# Shaping a minibinder against a Pseudoalteromonas DUF4375 protein

A helical tyrosine stood out at the modelled binding site of the DUF4375 domain-containing protein from Pseudoalteromonas, lying against arginine, valine and leucine side chains of a 67-residue minibinder.

Target sequence: MDNLHNFSHSIERQQRYSNVMAYQNDNVIDKFTESFDVSRDESAAIFEEMKKLLWLMHHASSESGPDIYVHKEILIIDEMWHTFILFTRDYEAFCHHFFGEFLHHSPTTLSEKEQMKSDYDNAQSAFISGRKAELEAQYSYVYDALGENTLLKWYQEYPEVYSEQNIKNLRKY

Starting binder: MKSPKGLTPTEAVKWVMKLFNPDFDPAFAKAQAAKAAADAGEPNGEENYDEARTRVLYLLVGADFLR

A model of the two together, with the target as the first chain:
């Protein structure tokens, strides 16, 4: 067991997280506040959660952790991510500076949806069990990496406050 | 609605899985019924199953499945 290597890796991980969380972008927060009927203070809070999601996606990938998906519970974070991407130069600089790679936001293609429908039909019980296990693994990973408060904010608070219908009603345009 | 604070990792995960699970049960039952209707050749059976299956996959996979 290489305890010195593991200790150094843990320190570097915490420093990268802290560096990401120190990033600020008033233009993105202002654009989100213009797009949704959400106070600027709340928009800034959602921006903090979006930075956590992007860090978590990169961190999980870098250590062969679970895939991190956007589910219905965190749609409001995904809307902030979309808003950040509109500032393409800032987003590109953010990704390369903090992660050394561009983090892509790709929709599920029709071909992928058709494959998932086929997989579901061919082995429904295994598909359901597998996806539930993946959800549980993601929730555990969020708890372990980001803590209980973040888990409950993402998966208890946000789905109640920012349901799909509530987001639709909040959209100004 | 709100969980108690100070949950262990296992307890917290079970709590949020429980909040998600109520949507699973009705959607799964609806998809099973729609599949049976489609297999029986009922009118619009295939389209109804496709819609019900899509909602199950939205719950299991992610938001993009409906959008």
């Amino acid at each position: 067991m290489d305890n010195l290597h593991n200790f150094s890796h843990s320190i570097e991980r915490q420093q990268r997280y802290s560096n990401v969380m120190a990033y600020q972008n008033d233009n993105v927060i202002d654009k989100f506040t213009e797009s949704f009927d959400v106070s600027r203070d709340e928009s800034a809070a959602i921006f903090e959660e979006m930075k956590k999601l992007l860090w978590l996606m990169h961190h999980a990938s870098s250590e062969s952790g679970p895939d991190i998906y956007v589910h219905k519970e965190i749609l409001i974070i995904d809307e902030m991510w979309h808003t950040f991407i509109l500032f393409t130069r800032d987003y590109e600089a953010f990704c390369h500076h903090f992660f050394g790679e561009f983090l892509h936001h790709s929709p599920t293609t029709l071909s992928e949806k058709e494959q998932m429908k086929s997989d579901y039909d061919n082995a429904q019980s295994a598909f359901i069990s597998g996806r539930k296990a993946e959800l549980e693994a993601q929730y555990s990973y969020v708890y372990d990496a980001l803590g209980e408060n973040t888990l409950l904010k993402w998966y208890q608070e946000y789905p109640e406050v920012y349901s799909e219908q509530n987001i639709k009603n909040l959209r100004k345009y | 609605m709100k969980s108690p604070k100070g949950l262990t990792p296992t307890e917290a995960v079970k709590w949020v899985m429980k909040l998600f699970n109520p949507d699973f049960d009705p959607a799964f039952a609806k998809a099973q019924a729609a599949k049976a209707a489609a297999d029986a050749g009922e009118p619009n059976g295939e389209e109804n199953y496709d819609e019900a299956r899509t909602r199950v996959l939205y719950l299991l996979v992610g938001a993009d499945f409906l959008r």

That tyrosine, Tyr120, faced the binder's second helix, while the first helix ran past target Tyr139 and Tyr143. Below, residues numbered up to 67 belong to the binder, and all higher numbers to the target. Structures and outcomes alike came from comparing computed models, not from measurement. Each design was made from, and judged against, the best one so far, called the parent sequence.

## The helices around Tyr120 and Lys72

According to the model, K2Q/F28R likely diminished binding greatly. Binder Lys2 had only grazed target Gln156, whereas Phe28 had rested on Ile128. Replacing a ring on a hydrophobic surface with a charged group may have been costly, but the variant could not be placed reliably, and neither mutation was tested alone.

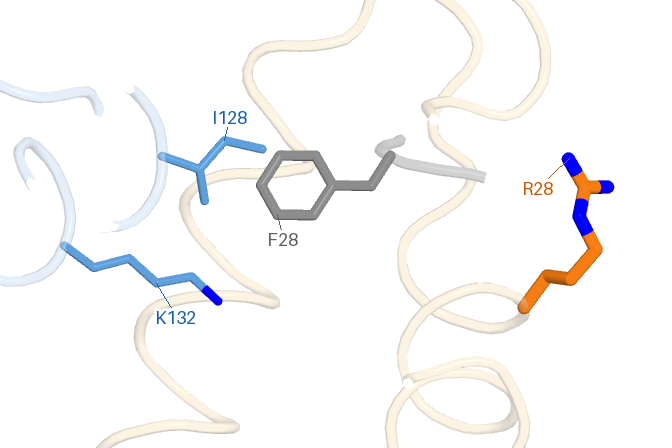
F28R overlaid on the parent pose, with the old side chain gray, the new one orange, and target Ile128 and Lys132 blue. Here and below, any dashes link polar atoms that lie close in one sampled model; only those that persist from model to model count as bonds in the text.

Variant A31E behaved in the prediction as a severely compromised binder. Ala31 had made no lasting target contact, and the glutamate variant had no dependable bound position. A larger, charged side chain may have fitted poorly here, though the contacts offered no explanation.

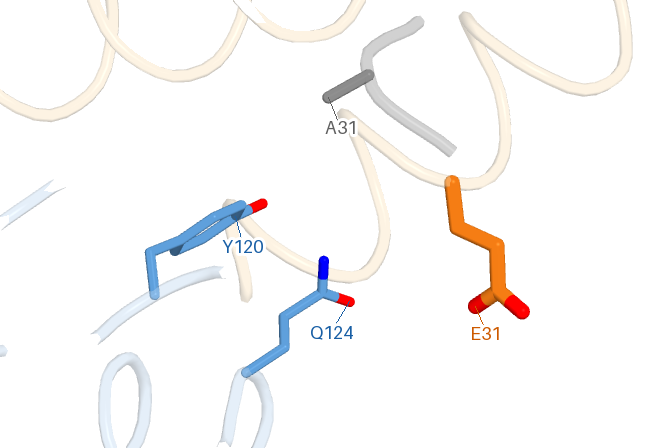
A31E overlaid on the parent pose, near target Tyr120 and Gln124.

Predicted affinity decreased following R53Y. Binder Arg53 had lain against target Lys117, Tyr120 and Asp121, forming a salt bridge with the aspartate. Tyrosine kept only the Tyr120 contact. The bridge and broader packing were probably worth more than any relief from the like charge of Lys117.

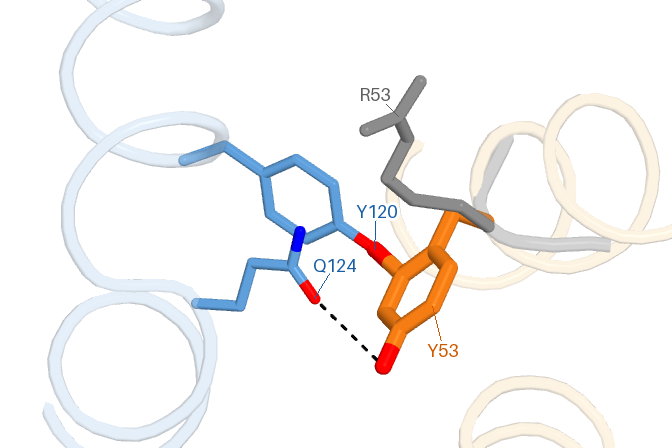
R53Y near target Tyr120 and Gln124, with the old binder overlaid on the new pose.

Y58N was a large loss for computed binding. Binder Tyr58 had leaned on target Lys72, whose long aliphatic stem suits an aromatic ring. The short, polar asparagine presumably could not supply that surface, although its pose was too uncertain to tell. The starting binder remained the parent sequence.

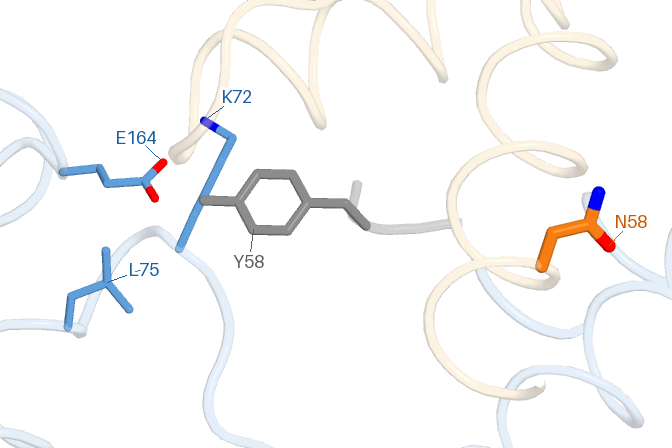
Y58N overlaid on the parent pose, near target Lys72, Leu75 and Glu164.

In the model, T54D/R55Y rendered the binder stickier toward the target. Thr54 had scarcely reached target Lys117, but Asp54 formed a salt bridge with it, while the bridge from binder Asp50 disappeared. Tyr55 brushed Lys72 and Glu164, where Arg55 had made no stable contact. The new charge pairing was a plausible contributor, but the mutations were not separated. Both were carried forward.

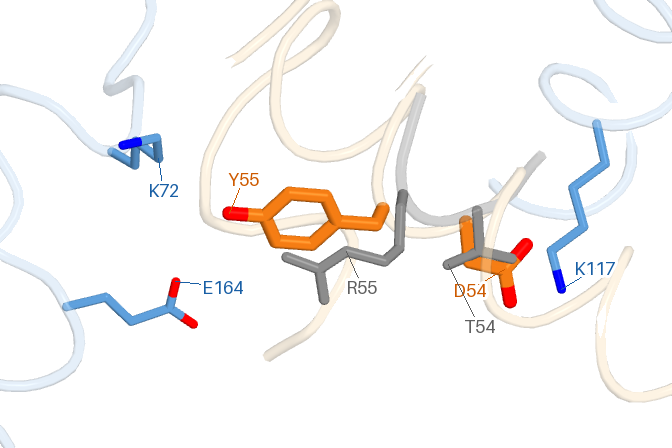
T54D/R55Y with target Lys72, Lys117 and Glu164.

L59T was expected to leave the strength of the complex about unchanged. Threonine sat against target Lys72 as leucine had, suggesting that a smaller, more polar residue could serve here. Some nearby contacts lapsed, including binder Ala63 on target Val70, and the mutation was not kept.

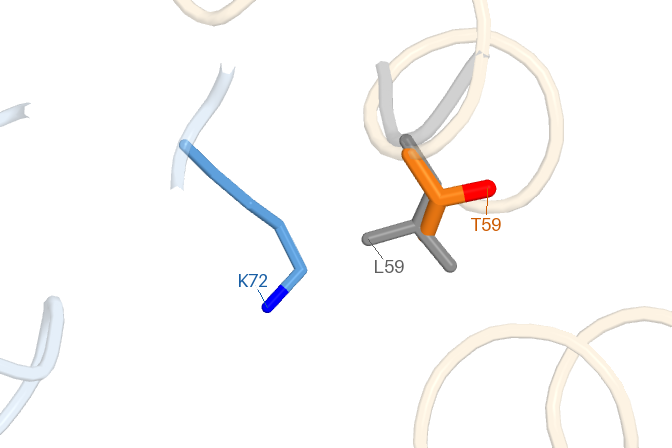
L59T beside target Lys72.

## The outer ends of the interface

From what the model said, D64L likely had little effect on binding. In the binder's C-terminal loop, Asp64 had touched target Pro107 and hydrogen-bonded to Thr108. Leucine has no polar side chain, but its backbone bonded to Thr108, which may have sufficed. Asp64 was retained.

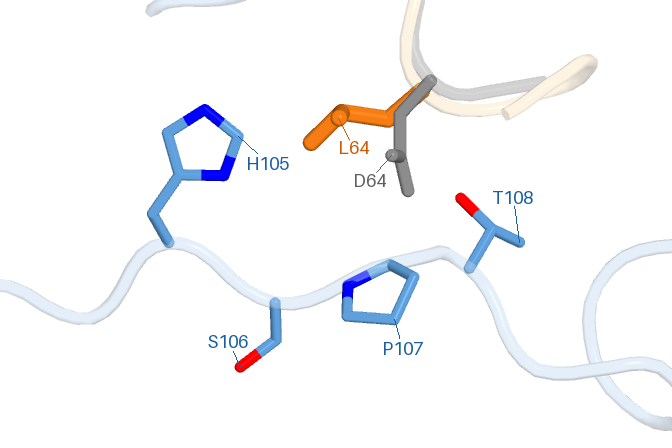
D64L beside target His105, Ser106, Pro107 and Thr108.

Variant A12D behaved computationally much like the parent sequence. Binder Ala12 had nestled against target Tyr143, whereas aspartate found no steady partner, and backbone hydrogen bonds from the binder's N-terminal loop were lost. The contacts did not explain why this cost so little. Alanine stayed.

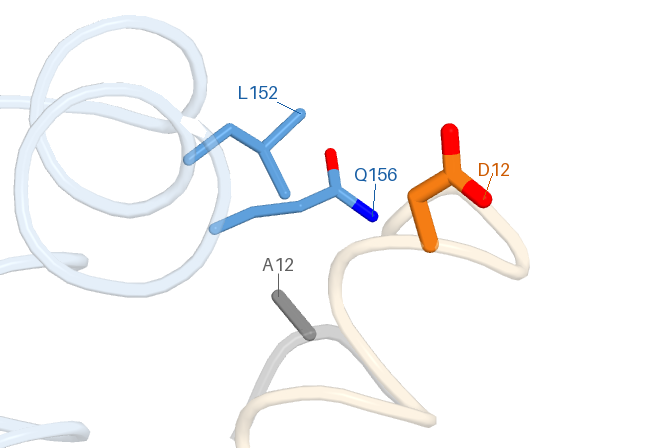
A12D near target Leu152 and Gln156, with the old binder overlaid on the new pose.

## The hydrophobic faces of the helices

Modelled affinity fell sharply following L57Y. Binder Leu57 had fitted among target Lys117, Tyr120 and Phe127. Tyrosine kept these partners, reached Met116 and hydrogen-bonded to the Lys117 backbone. Elsewhere, however, binder Asp23 lost its salt bridge to Lys72, and Tyr49 its hydrogen bond to Asp121. The larger ring may have shifted the binder, gaining local contacts at the expense of the overall fit.

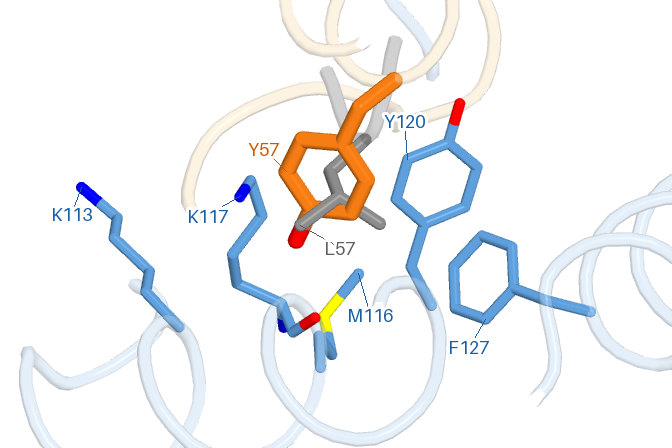
L57Y among target Lys113, Met116, Lys117, Tyr120 and Phe127.

L19V was a major loss for predicted binding. Binder Leu19 had reached target Gln156, but the shorter valine made no consistent contact, and Asp23 and Leu59 lost interactions with target Lys72. Reach seemed to matter beyond hydrophobicity alone, and the β-branched valine is also less suited to a helix.

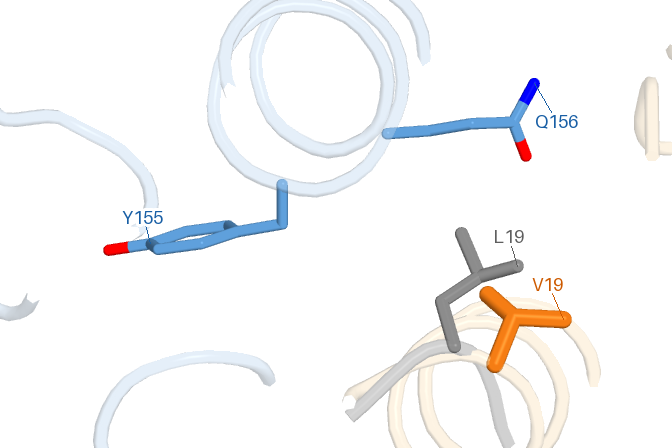
L19V near target Tyr155 and Gln156.

F24M made the modelled binder less sticky toward the target. Phe24 had covered target Ile128 and Lys132, which methionine only skimmed. A new salt bridge from binder Asp25 to Lys132 did not make up the difference. A broad, rigid ring apparently suited this patch better than a flexible chain.

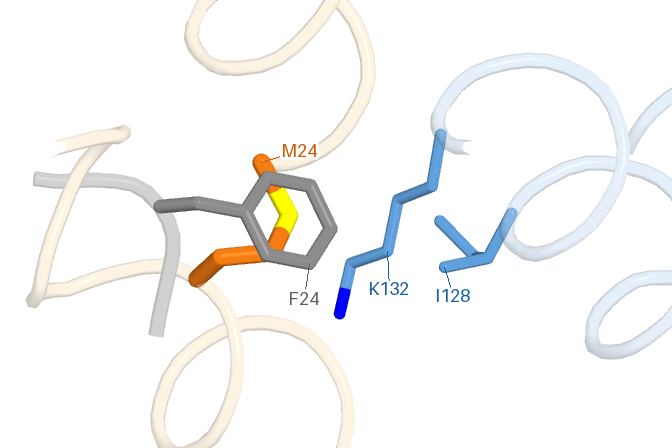
F24M beside target Ile128 and Lys132.

## The Tyr143 patch and the binder's loops

L7N/F24M was expected to weaken the complex. Binder Asn7 preserved the backbone hydrogen bonds of Leu7 to target Tyr143 and Glu148, and added a side-chain bond and packing with Glu148. Met24 lost the hold of Phe24 on Ile128 and Lys132. Since F24M alone had also been unfavorable, the simplest reading was that L7N failed to rescue it.

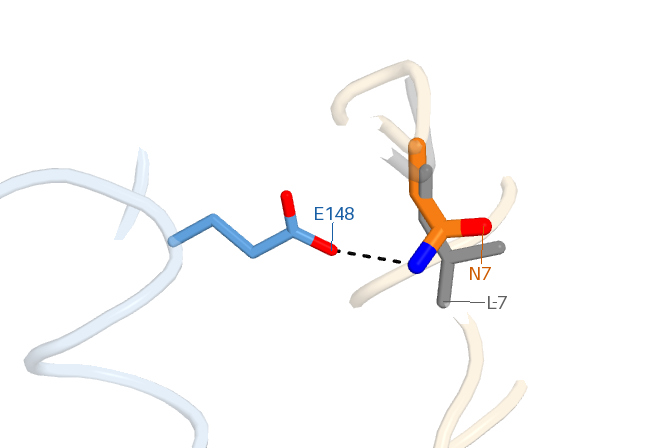
L7N beside target Glu148.

The model indicated that V13A likely enhanced binding. Alanine touched the same target residues as valine had: Glu136, Tyr139 and Ser140. The binder's N-terminal loop changed its contacts, with Pro4 engaging Tyr143 and Leu152 and the Lys5 backbone bonding to Glu148, while Ser3 and Gly6 lost interactions. A smaller, helix-favoring residue may have let this end settle better. V13A joined the parent sequence.

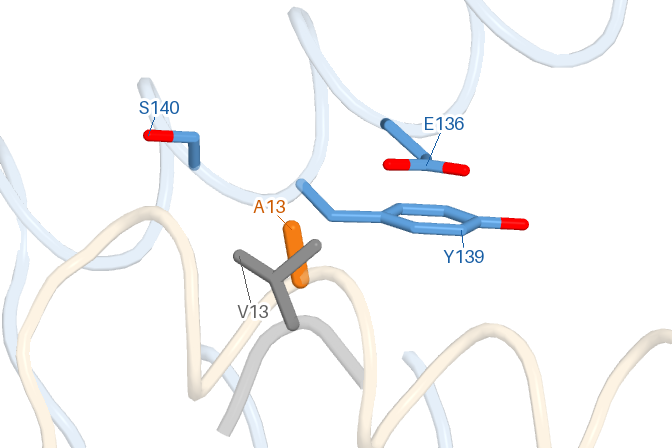
V13A against target Glu136, Tyr139 and Ser140.

Variant P9Q was modelled as roughly equivalent to the parent sequence. Binder Pro9 had rested on target Ser140, Tyr143 and Asp144. Glutamine gave up Asp144 and hydrogen-bonded to Ser140, while the recently gained contacts of Pro4 and Lys5 disappeared. Gains and losses may have cancelled, and proline was kept.

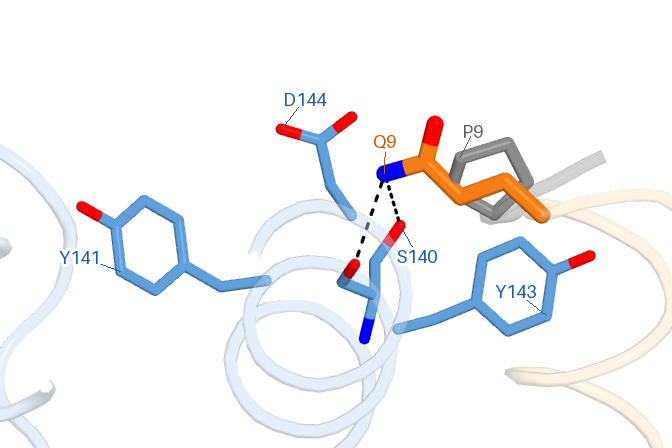
P9Q near target Ser140, Tyr141, Tyr143 and Asp144.

Following A12V/D64L, computed affinity dropped steeply. Binder Val12 still met target Tyr143, but Pro4 lost its backbone bond there. Leu64 only grazed the region around Pro107, on which Asp64 had rested. D64L had been neutral earlier, which cast suspicion on valine, but that test preceded V13A. Because A12D had also been tolerated then, size at position 12 was not a sufficient explanation.

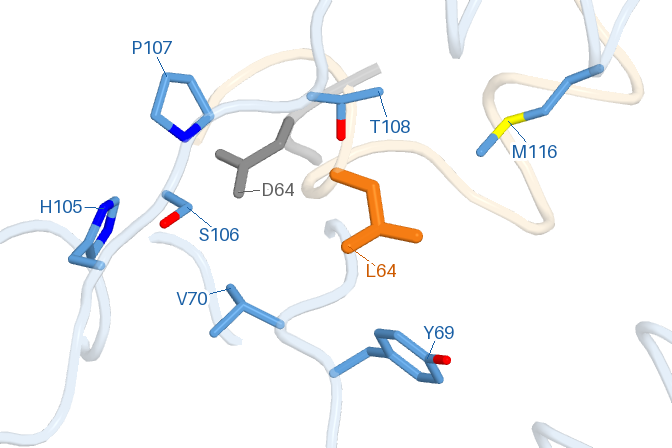
D64L near target Tyr69, Val70, His105 through Thr108, and Met116.

P9Y/Y49N was a heavy loss for modelled binding. Binder Tyr9 kept the partners of proline and added hydrogen bonds to target Ser140 and Asp144. Asn49 hardly reached Asp121, to which Tyr49 had hydrogen-bonded, and backbone bonds from Pro4 and Lys5 were lost. Either mutation, or the combination, could have been responsible.

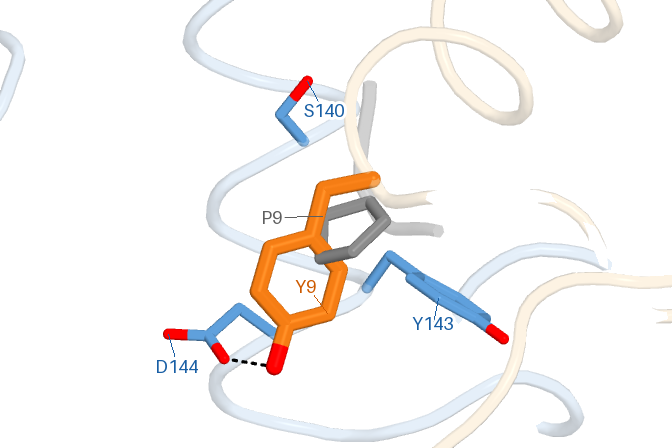
P9Y beside target Ser140, Tyr143 and Asp144.

## Leu135 and the acidic edge

In the prediction, F20L left the binder far less sticky. Phe20 had lain against target Leu135, whereas leucine contacted Glu73, Tyr155 and Pro159. Along the same binder helix, Asn21, Asp23 and Gln32 lost their polar links to Lys132, Lys72 and Gln124, respectively. The ring may have helped to hold this helix in register.

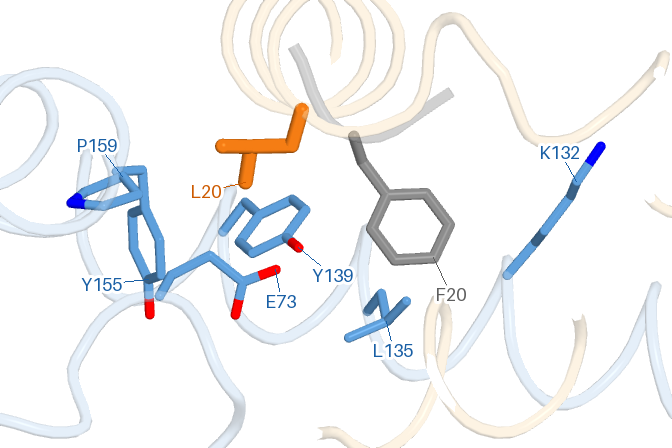
F20L among target Glu73, Lys132, Leu135, Tyr139, Tyr155 and Pro159.

T10S/R67N was expected to leave binding much as it was. Binder Ser10, like threonine, only brushed target Ser140. Asn67 gave up the salt bridges of Arg67 to Asp78 and Glu79 and its backbone bond to Lys113. Such contacts at a chain end may contribute little, although R67N was not tested alone. Neither mutation was adopted.

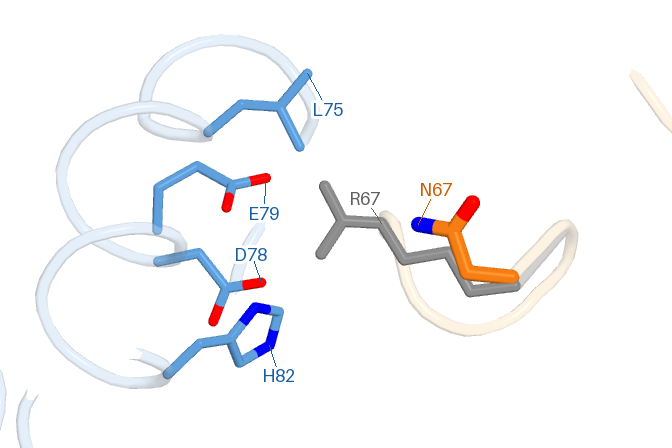
R67N near target Leu75, Asp78, Glu79 and His82.

## The whole interface

The best design was V13A/T54D/R55Y. It had a confidently modelled interface and was predicted to bind far better than the starting binder.

Final sequence: MKSPKGLTPTEAAKWVMKLFNPDFDPAFAKAQAAKAAADAGEPNGEENYDEARDYVLYLLVGADFLR

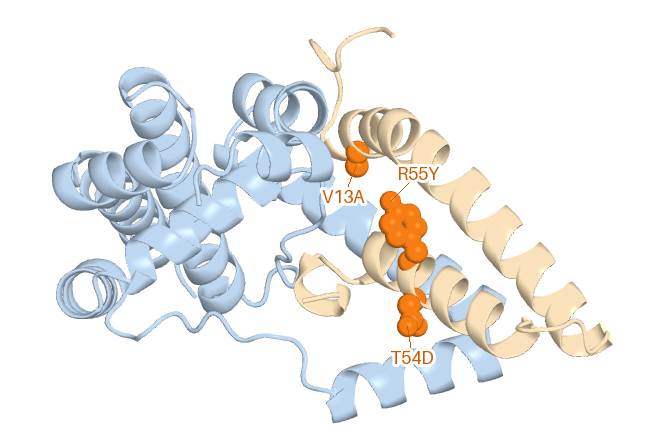
The final complex, with the target pale blue, the binder pale orange, and the V13A/T54D/R55Y side chains as orange spheres.

On the binder's first helix, the predictions favored hydrophobic side chains of particular sizes: a small alanine at 13 against target Tyr139 and Ser140, a leucine at 19 long enough to reach Gln156, and phenylalanines at 20 and 24 against Leu135 and Ile128. On the second helix, they favored leucine at 57 beside Tyr120 and Phe127, and tyrosine at 58 against Lys72. Complementary charges flanked this packing, with binder Arg53 paired to Asp121 and Asp54, introduced together with Tyr55, paired to Lys117. Binder Phe28 and Tyr49 also seemed worth keeping, though the evidence came only from double mutations.

The predictions disfavored shortening binder residues 19, 20 or 58, removing the ring at 24, placing tyrosine at 53 or 57, and putting glutamate at 31. Positions 9, 10, 12, 59, 64 and 67 accepted certain substitutions without benefit, but P9Y/Y49N and A12V/D64L showed that such tolerance could not be assumed for other residues or combinations. Added hydrogen bonds were no guarantee of stronger predicted binding, and the fit of both helices appeared to matter more.